Scientist: The target is the ATP-dependent Clp protease ATP-binding subunit ClpB from Giardia intestinalis: MSSQNRVAEFLQVRNQLESNYKDSRGRLKGLVDELSNLKQRAKDCLKKHDREGAKRYLYRMHDIRRQTDLLVMVIKKQQTLISEMDAKLSHVQS

The starting nanobody, numbered sequentially, is: EVQLVESGGGLVQPGRSLTLSCAASGFGGGPDARGWYRQAPGKQRELVAAINNIITPEADSVKGRFTISRDNAKNSIYLQMNSLRPEDTALYYCAALQREGGEWYLYWGQGTQVTVSS

Predicted complex (target, then binder):
């Protein structure tokens, strides 16, 4: 395999990682939007003294928060790896 | 139905190693994130390590000591725990992020106890 083929394979992995990063960011955005929505619904329940409705929304928020923790950990590593790969590509071109 | 079954916990001396396993069934297609969480007595459940199709990040508190991995043929993930310390004592949970009906849910196993004591 030529060095051009190794660079092409490296770029394919890098582009796959960037695609997965964008997908993870999209999923995170959806969860953050839902968290904001649930927060508002829980506030509305509390204004009406609907304790059971508020508990239901708060329970769902807790679940979503743990999901966001998982995605944030993945996203941070994806960002770091993409930056490291781009730095290596810059060295090859210099 | 998603099912997660942990195993491999136990009582070990400080400085020793353990491997936790989590067998999964009922997952749909696509790239799902999975992870290991732990809960020590009196503390909140916290994420320790995560895995997806490409990467395996770990929490700062265990970085360099714990490694998450997977075996797709067995539909399993593992947590290799090295240089164990008493503060690693906790109930360890496997978790999986799965999409159902347009929403994302985090599923949990039953937990496996890890106790690090002299």
């Amino acid at each position: 395999m030529s060095s051009q083929n190794r660079v092409a394979e490296f770029l394919q992995v890098r582009n796959q990682l960037e695609s997965n990063y964008k997908d993870s960011r999209g999923r995170l955005k959806g969860l953050v939007d839902e968290l904001s929505n649930l927060k508002q619904r829980a506030k509305d329940c509390l204004k009406k003294h609907d304790r059971e409705g508020a508990k239901r929304y708060l329970y769902r928020m807790h679940d979503i928060r743990r999901q966001t923790d998982l995605l944030v950990m993945v996203i941070k590593k994806q960002q770091t790896l993409i930056s490291e790969m781009d730095a290596k590509l810059s060295h090859v071109q210099s | 139905e998603v099912q997660l079954v942990e195993s491999g916990g136990g009582l070990v001396q400080p400085g020793r190693s353990l491997t936790l396993s989590c067998a999964a069934s009922g997952f749909g297609g696509g790239p799902d994130a999975r992870g290991w969480y732990r809960q020590a007595p009196g503390k909140q459940r916290e994420l320790v390590a995560a895995i997806n199709n490409i990467i395996t990040p770990e929490a700062d508190s265990v970085k360099g000591r714990f490694t998450i991995s997977r075996d797709n043929a067995k539909n399993s993930i593992y947590l290799q725990m090295n240089s164990l310390r008493p503060e690693d004592t906790a109930l360890y949970y496997c978790a999986a992020l799965q999409r159902e009906g347009g929403e994302w849910y985090l599923y949990w196993g039953q937990g496996t106890q890890v106790t690090v004591s002299s």

Colleague: Every structure and binding outcome here comes from computation, not experiment.

Scientist: How does L97I/Y105L, in the binder's CDR3, fare?

Colleague: It underperforms the starting design in silico. It shifts one side chain's branch point and removes an aromatic ring, but neither design docks convincingly, so contacts cannot explain the result.

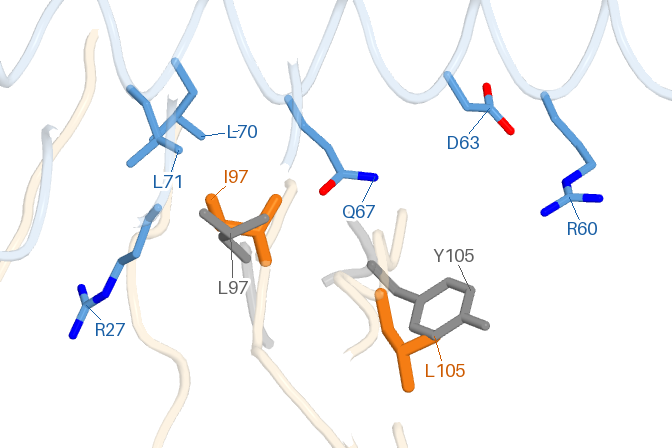
L97I/Y105L near target Arg27, Gln67, Leu70 and Leu71, with old side chains gray, new ones orange and target residues blue. Here and below, any dashes link polar atoms that lie close in one sampled model; some don't hold up in repeat predictions, and the text doesn't count them.

Scientist: What about N52L/L106Q?

Colleague: It comes out behind in the prediction, so the start remains the incumbent. CDR2 gains a hydrophobic side chain and CDR3 loses one, still without a reliable placement to interpret.

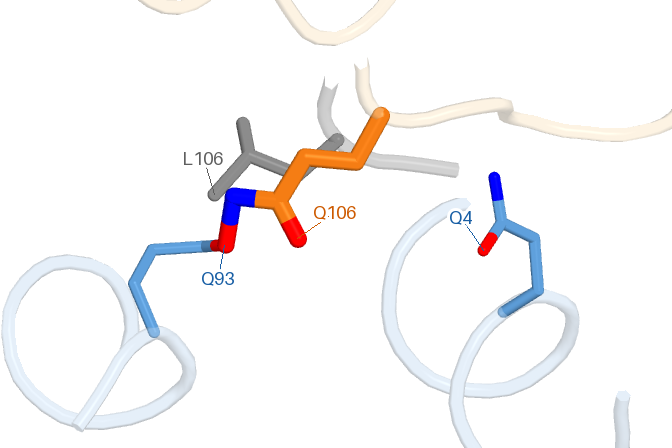
L106Q with target Gln4 and Gln93, the old binder overlaid on the new pose.

Scientist: And D32L/R99E, in CDR1 and CDR3?

Colleague: This mutant is predicted to be beneficial and becomes the incumbent. A credible interface appears, with binder Leu32 grazing target Asn20, Asp23, Ser24, Arg27 and Leu71. Binder Glu99 has no consistent partner. Removing a negative charge near target Asp23 or a positive one near Arg27 might ease repulsion, but neither mutation is isolated.

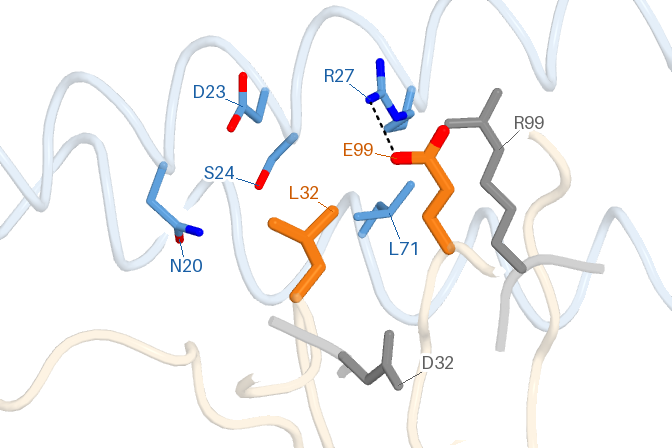
D32L/R99E with target Asn20, Asp23, Ser24, Arg27 and Leu71.

Scientist: What does W104L do in CDR3?

Colleague: It outperforms the incumbent in silico and is kept. Tryptophan rests against target Arg27, while leucine also reaches Leu31, suggesting the smaller hydrophobe fits better. Binder Leu32 settles onto target Arg27, and binder Ala50 makes a backbone hydrogen bond to target Lys77, though framework Arg45 leaves target Arg66.

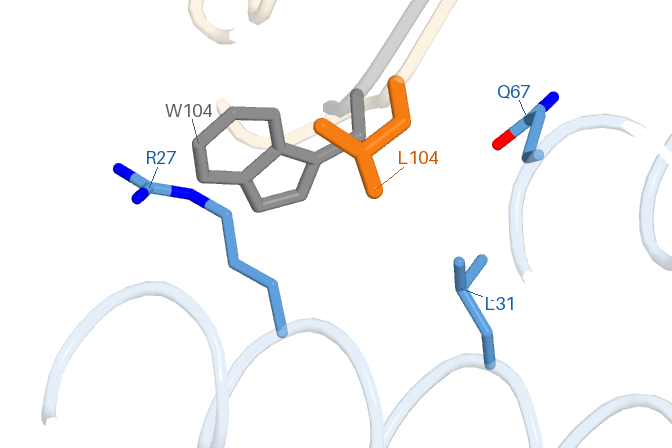
W104L with target Arg27, Leu31 and Gln67.

Scientist: How about L32W/A33V in CDR1?

Colleague: It is expected to hurt badly. Binder Leu32 and Ala33 lie against target Arg27 and Leu70, respectively, and enlarging both leaves no dependable binding mode. Crowding at either site is plausible.

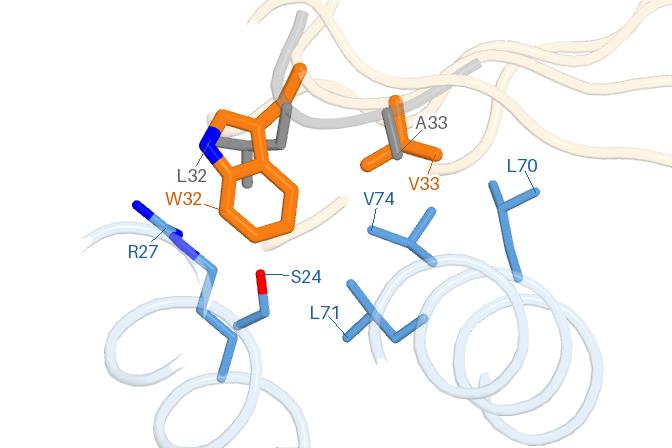
L32W/A33V with target Ser24, Arg27, Leu70, Leu71 and Val74.

Scientist: And P57G in CDR2?

Colleague: It comes out ahead in the prediction and carries forward. Proline has no lasting contact, whereas glycine brushes target Met73 and Lys77. Binder Leu97 gains packing against target Leu70, but the Ala50 hydrogen bond goes, and binder Asn52 loses target Asn20 and Val74. Removing proline's ring may let the loop resettle; the contacts alone show no clear advantage.

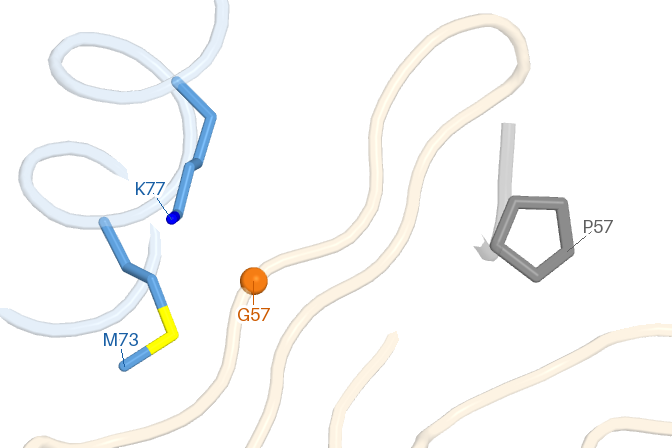
P57G with target Met73 and Lys77, the old binder overlaid on the new pose.

Scientist: What of I54L/I55V, in the same loop?

Colleague: It is expected to help, and both mutations stay. Binder position 54 keeps target Leu17 and adds Asn20, while the smaller Val55 retains target Val74, Lys77 and Gln78. Binder Asn52 regains its hydrogen bond to target Asn20. Both sites remain hydrophobic, so the gain probably reflects shape.

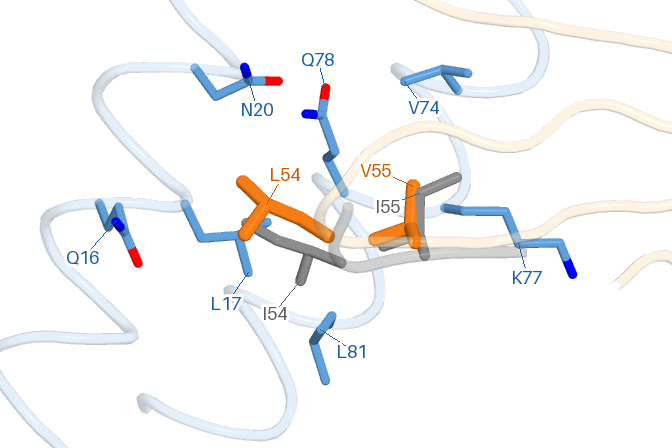
I54L/I55V with target Leu17, Asn20, Val74, Lys77 and Gln78.

Scientist: How does A50K/T56Y do, also in CDR2?

Colleague: It is predicted to be strongly deleterious. Binder Ala50 sits against target Met73 and binder Thr56 skims target Lys77, but the mutant cannot be placed reliably. A positive charge at a hydrophobic patch is a likely problem, though tyrosine may contribute.

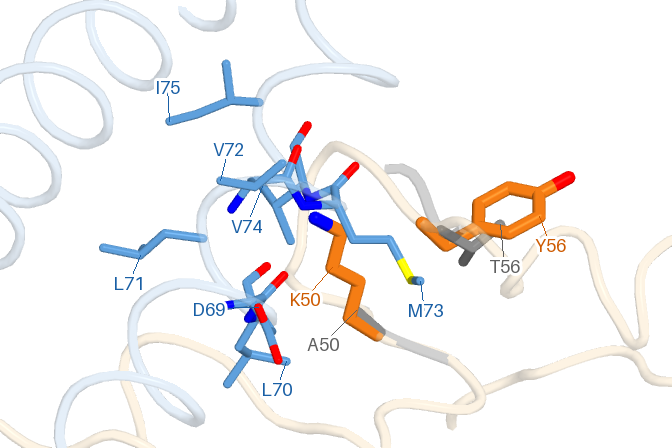
A50K/T56Y overlaid on the earlier pose, with target Leu70, Met73 and Val74.

Scientist: And A50L/L97N?

Colleague: It falls far behind in the prediction. Binder Leu50 spreads across target Leu70, Met73 and Val74, while position 97 trades target Gln67 and Leu71 for Leu70. Binder Leu104 gains a backbone hydrogen bond to target Gln67, but CDR2 loses contacts with target Asn20, and binder Val55 leaves target Val74. Burying a polar amide may outweigh the added packing.

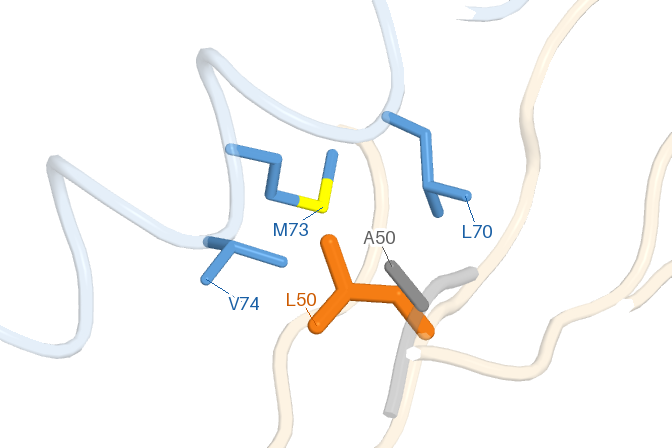
A50L with target Leu70, Met73 and Val74.

Scientist: What happens with R34S/E58M, in CDR1 and CDR2?

Colleague: It is predicted to be neutral, so the incumbent stands. Binder position 34 still grazes target Leu70, and 58 still skims target Met73 while losing Lys77. Both charges appear peripheral.

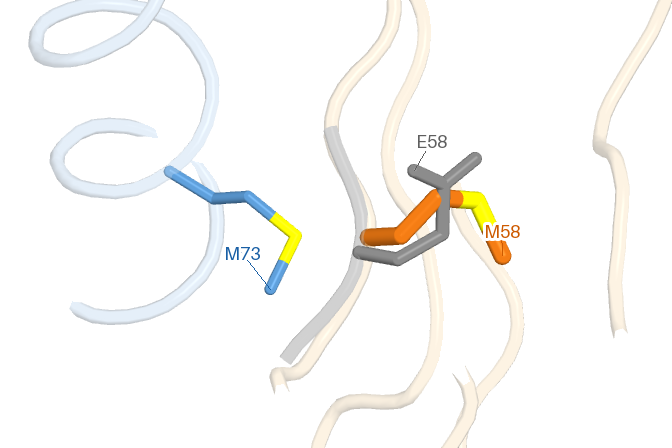
E58M with target Met73.

Scientist: And E58V/L104I?

Colleague: It underperforms in silico. Binder Val58, like methionine, only brushes target Met73. Binder Ile104 keeps target Arg27 but loses Leu31, which suggests leucine's shape matters, although the two mutations are not separated.

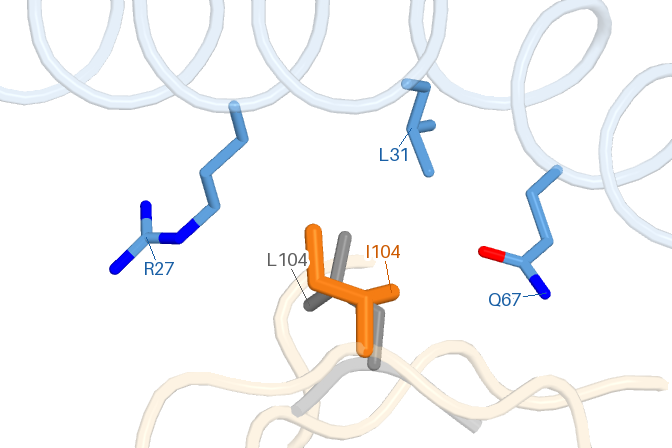
L104I with target Arg27, Leu31 and Gln67.

Scientist: How does A50F/V55T compare?

Colleague: It comes out level in the prediction and is not kept. Binder Phe50 extends from target Met73 to Leu70, Val74 and Lys77. Polar Thr55 makes only glancing contacts where valine fits closely, and binder Asn52 and Leu54 lose target Asn20. Gains and losses may cancel.

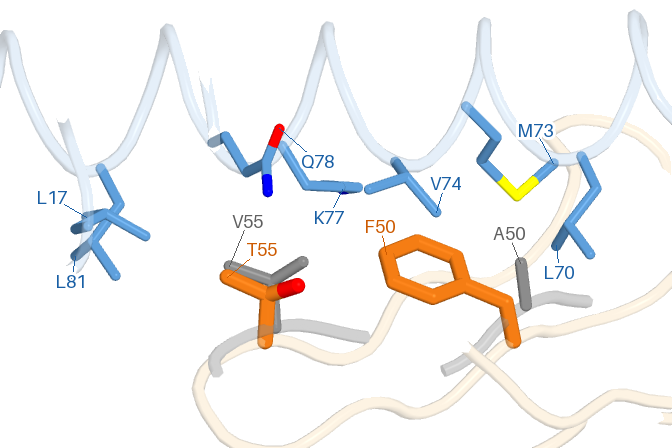
A50F/V55T with target Leu70, Met73, Val74, Lys77 and Gln78.

Scientist: What about N52G/L106I?

Colleague: It is expected to make little difference. Binder Ile106 preserves leucine's packing against target Arg66 and Gln67. Binder Gly52 gives up the hydrogen bond to target Asn20, and neighboring CDR2 packing thins, so that bond seems dispensable.

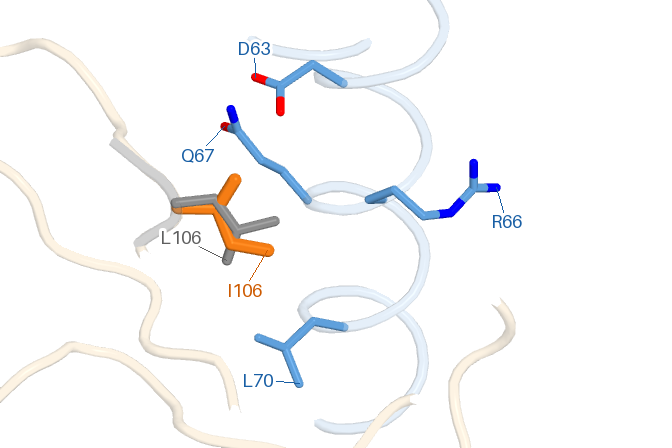
L106I with target Asp63, Arg66, Gln67 and Leu70.

Scientist: And G57Y/L97F?

Colleague: It underperforms severely in silico. Binder Gly57 lies near target Met73 and Lys77, and binder Leu97 nestles against target Gln67 and Leu71. With rings at both positions, no trustworthy complex emerges, perhaps for lack of room.

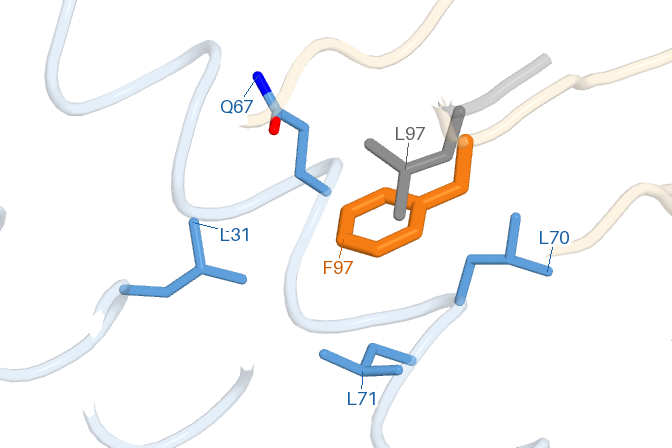
L97F with target Leu31, Gln67, Leu70 and Leu71.

Scientist: What does T56W/E99Q do?

Colleague: It ties with the incumbent in silico. Binder Trp56 only skims target Lys77, as threonine does. The incumbent's Glu99 forms a salt bridge with target Arg27, which glutamine replaces with a hydrogen bond, while binder Asn52 loses its own bond. A neutral polar partner may suffice for that arginine.

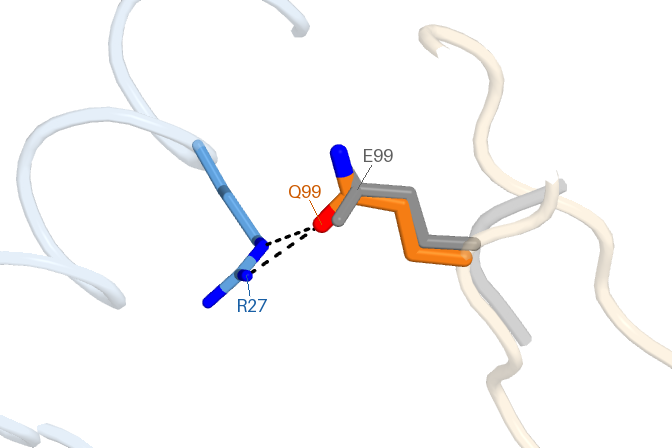
E99Q with target Arg27.

Scientist: And N53S in CDR2?

Colleague: It is predicted to be neutral and is set aside. Asparagine has no stable partner here, while serine brushes target Asn20 and binder Leu54 picks up target Gln16, apparently to little effect.

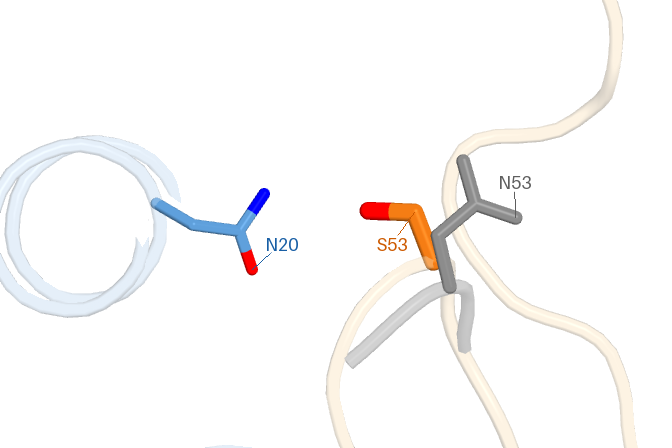
N53S with target Asn20.

Scientist: How about G35L in CDR1?

Colleague: It is expected to hurt greatly. Binder Gly35 lies just within reach of target Leu70, and with leucine the docking becomes uncertain. A bulky side chain may crowd the interface or disturb the nanobody's own fold.

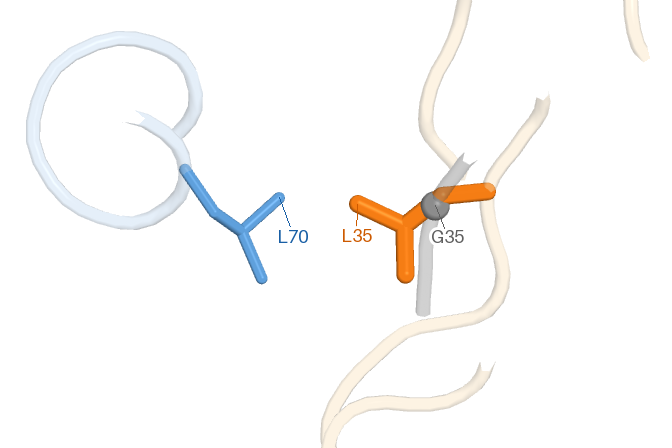
G35L with target Leu70.

Scientist: What of N52D/G57A?

Colleague: It comes out ahead in the prediction and becomes the incumbent. Binder position 52 switches its hydrogen bond from target Asn20 to Gln78, and binder Asn53 takes over Asn20. Alanine's methyl turns glycine's light touch on target Met73 and Lys77 into packing. Binder Leu54 trades target Asn20 for Gln16, and binder Val55 gains target Leu81. Together, the mutations seem to seat CDR2 more fully.

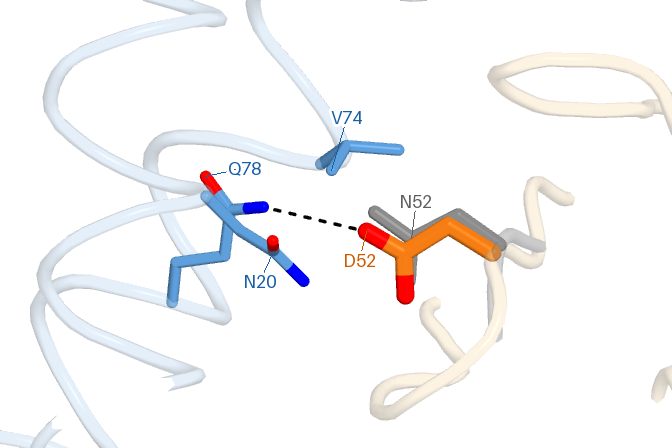
N52D with target Asn20, Val74 and Gln78.

Scientist: And A59L, further along CDR2?

Colleague: It is expected neither to help nor to hurt, so alanine stays. Leucine presses against target Met73, which alanine merely grazes, but the added contact brings no evident benefit.

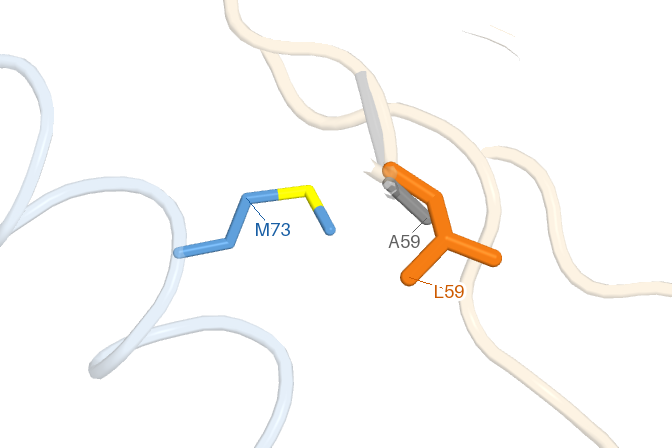
A59L with target Met73.

Scientist: Which design is best overall?

Colleague: The one carrying D32L/N52D/I54L/I55V/P57A/R99E/W104L, which far outperforms the start in silico and has a confidently modelled interface: EVQLVESGGGLVQPGRSLTLSCAASGFGGGPLARGWYRQAPGKQRELVAAIDNLVTAEADSVKGRFTISRDNAKNSIYLQMNSLRPEDTALYYCAALQEEGGELYLYWGQGTQVTVSS

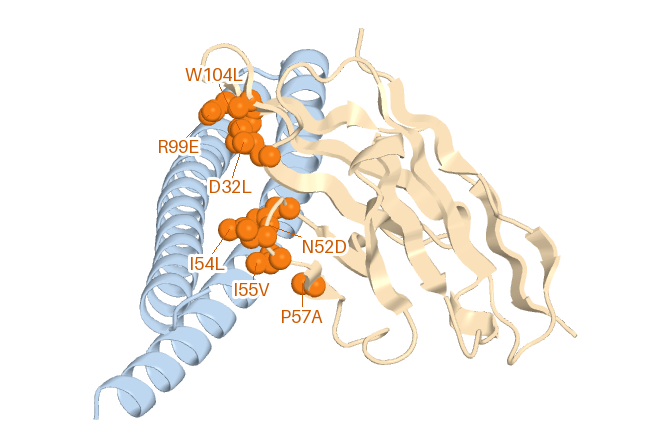
The final complex, target pale blue and binder pale orange, with side chains that differ from the start as orange spheres.

Scientist: What does this target want from a binder?

Colleague: The predictions favor small or medium hydrophobic side chains against its helices. Centrally, binder Ala33, Ala50, Ala57 and framework Leu47 cover the patch around target Leu70 and Met73, with binder Leu97 against target Gln67 and Leu71. Binder Tyr37, Leu106 and Trp108 gather around target Arg66, the tyrosine hydrogen bonding to its backbone.

Target Arg27 takes leucines at binder positions 32 and 104, the latter also reaching target Leu31, plus glutamate or apparently glutamine at 99. In CDR2, the predictions favor aliphatic Leu54 and Val55 against target Leu17 and Leu81, with polar Asp52 and Asn53 bonding to target Gln78 and Asn20.

They disfavor replacing binder Gly35 with something as bulky as leucine. Less certainly, because the mutations come in pairs, they disfavor enlarging 32 and 33, lysine at 50, tyrosine at 57, asparagine or phenylalanine at 97, and isoleucine at 104. Extra contact alone, as at 59, does not ensure better predicted binding.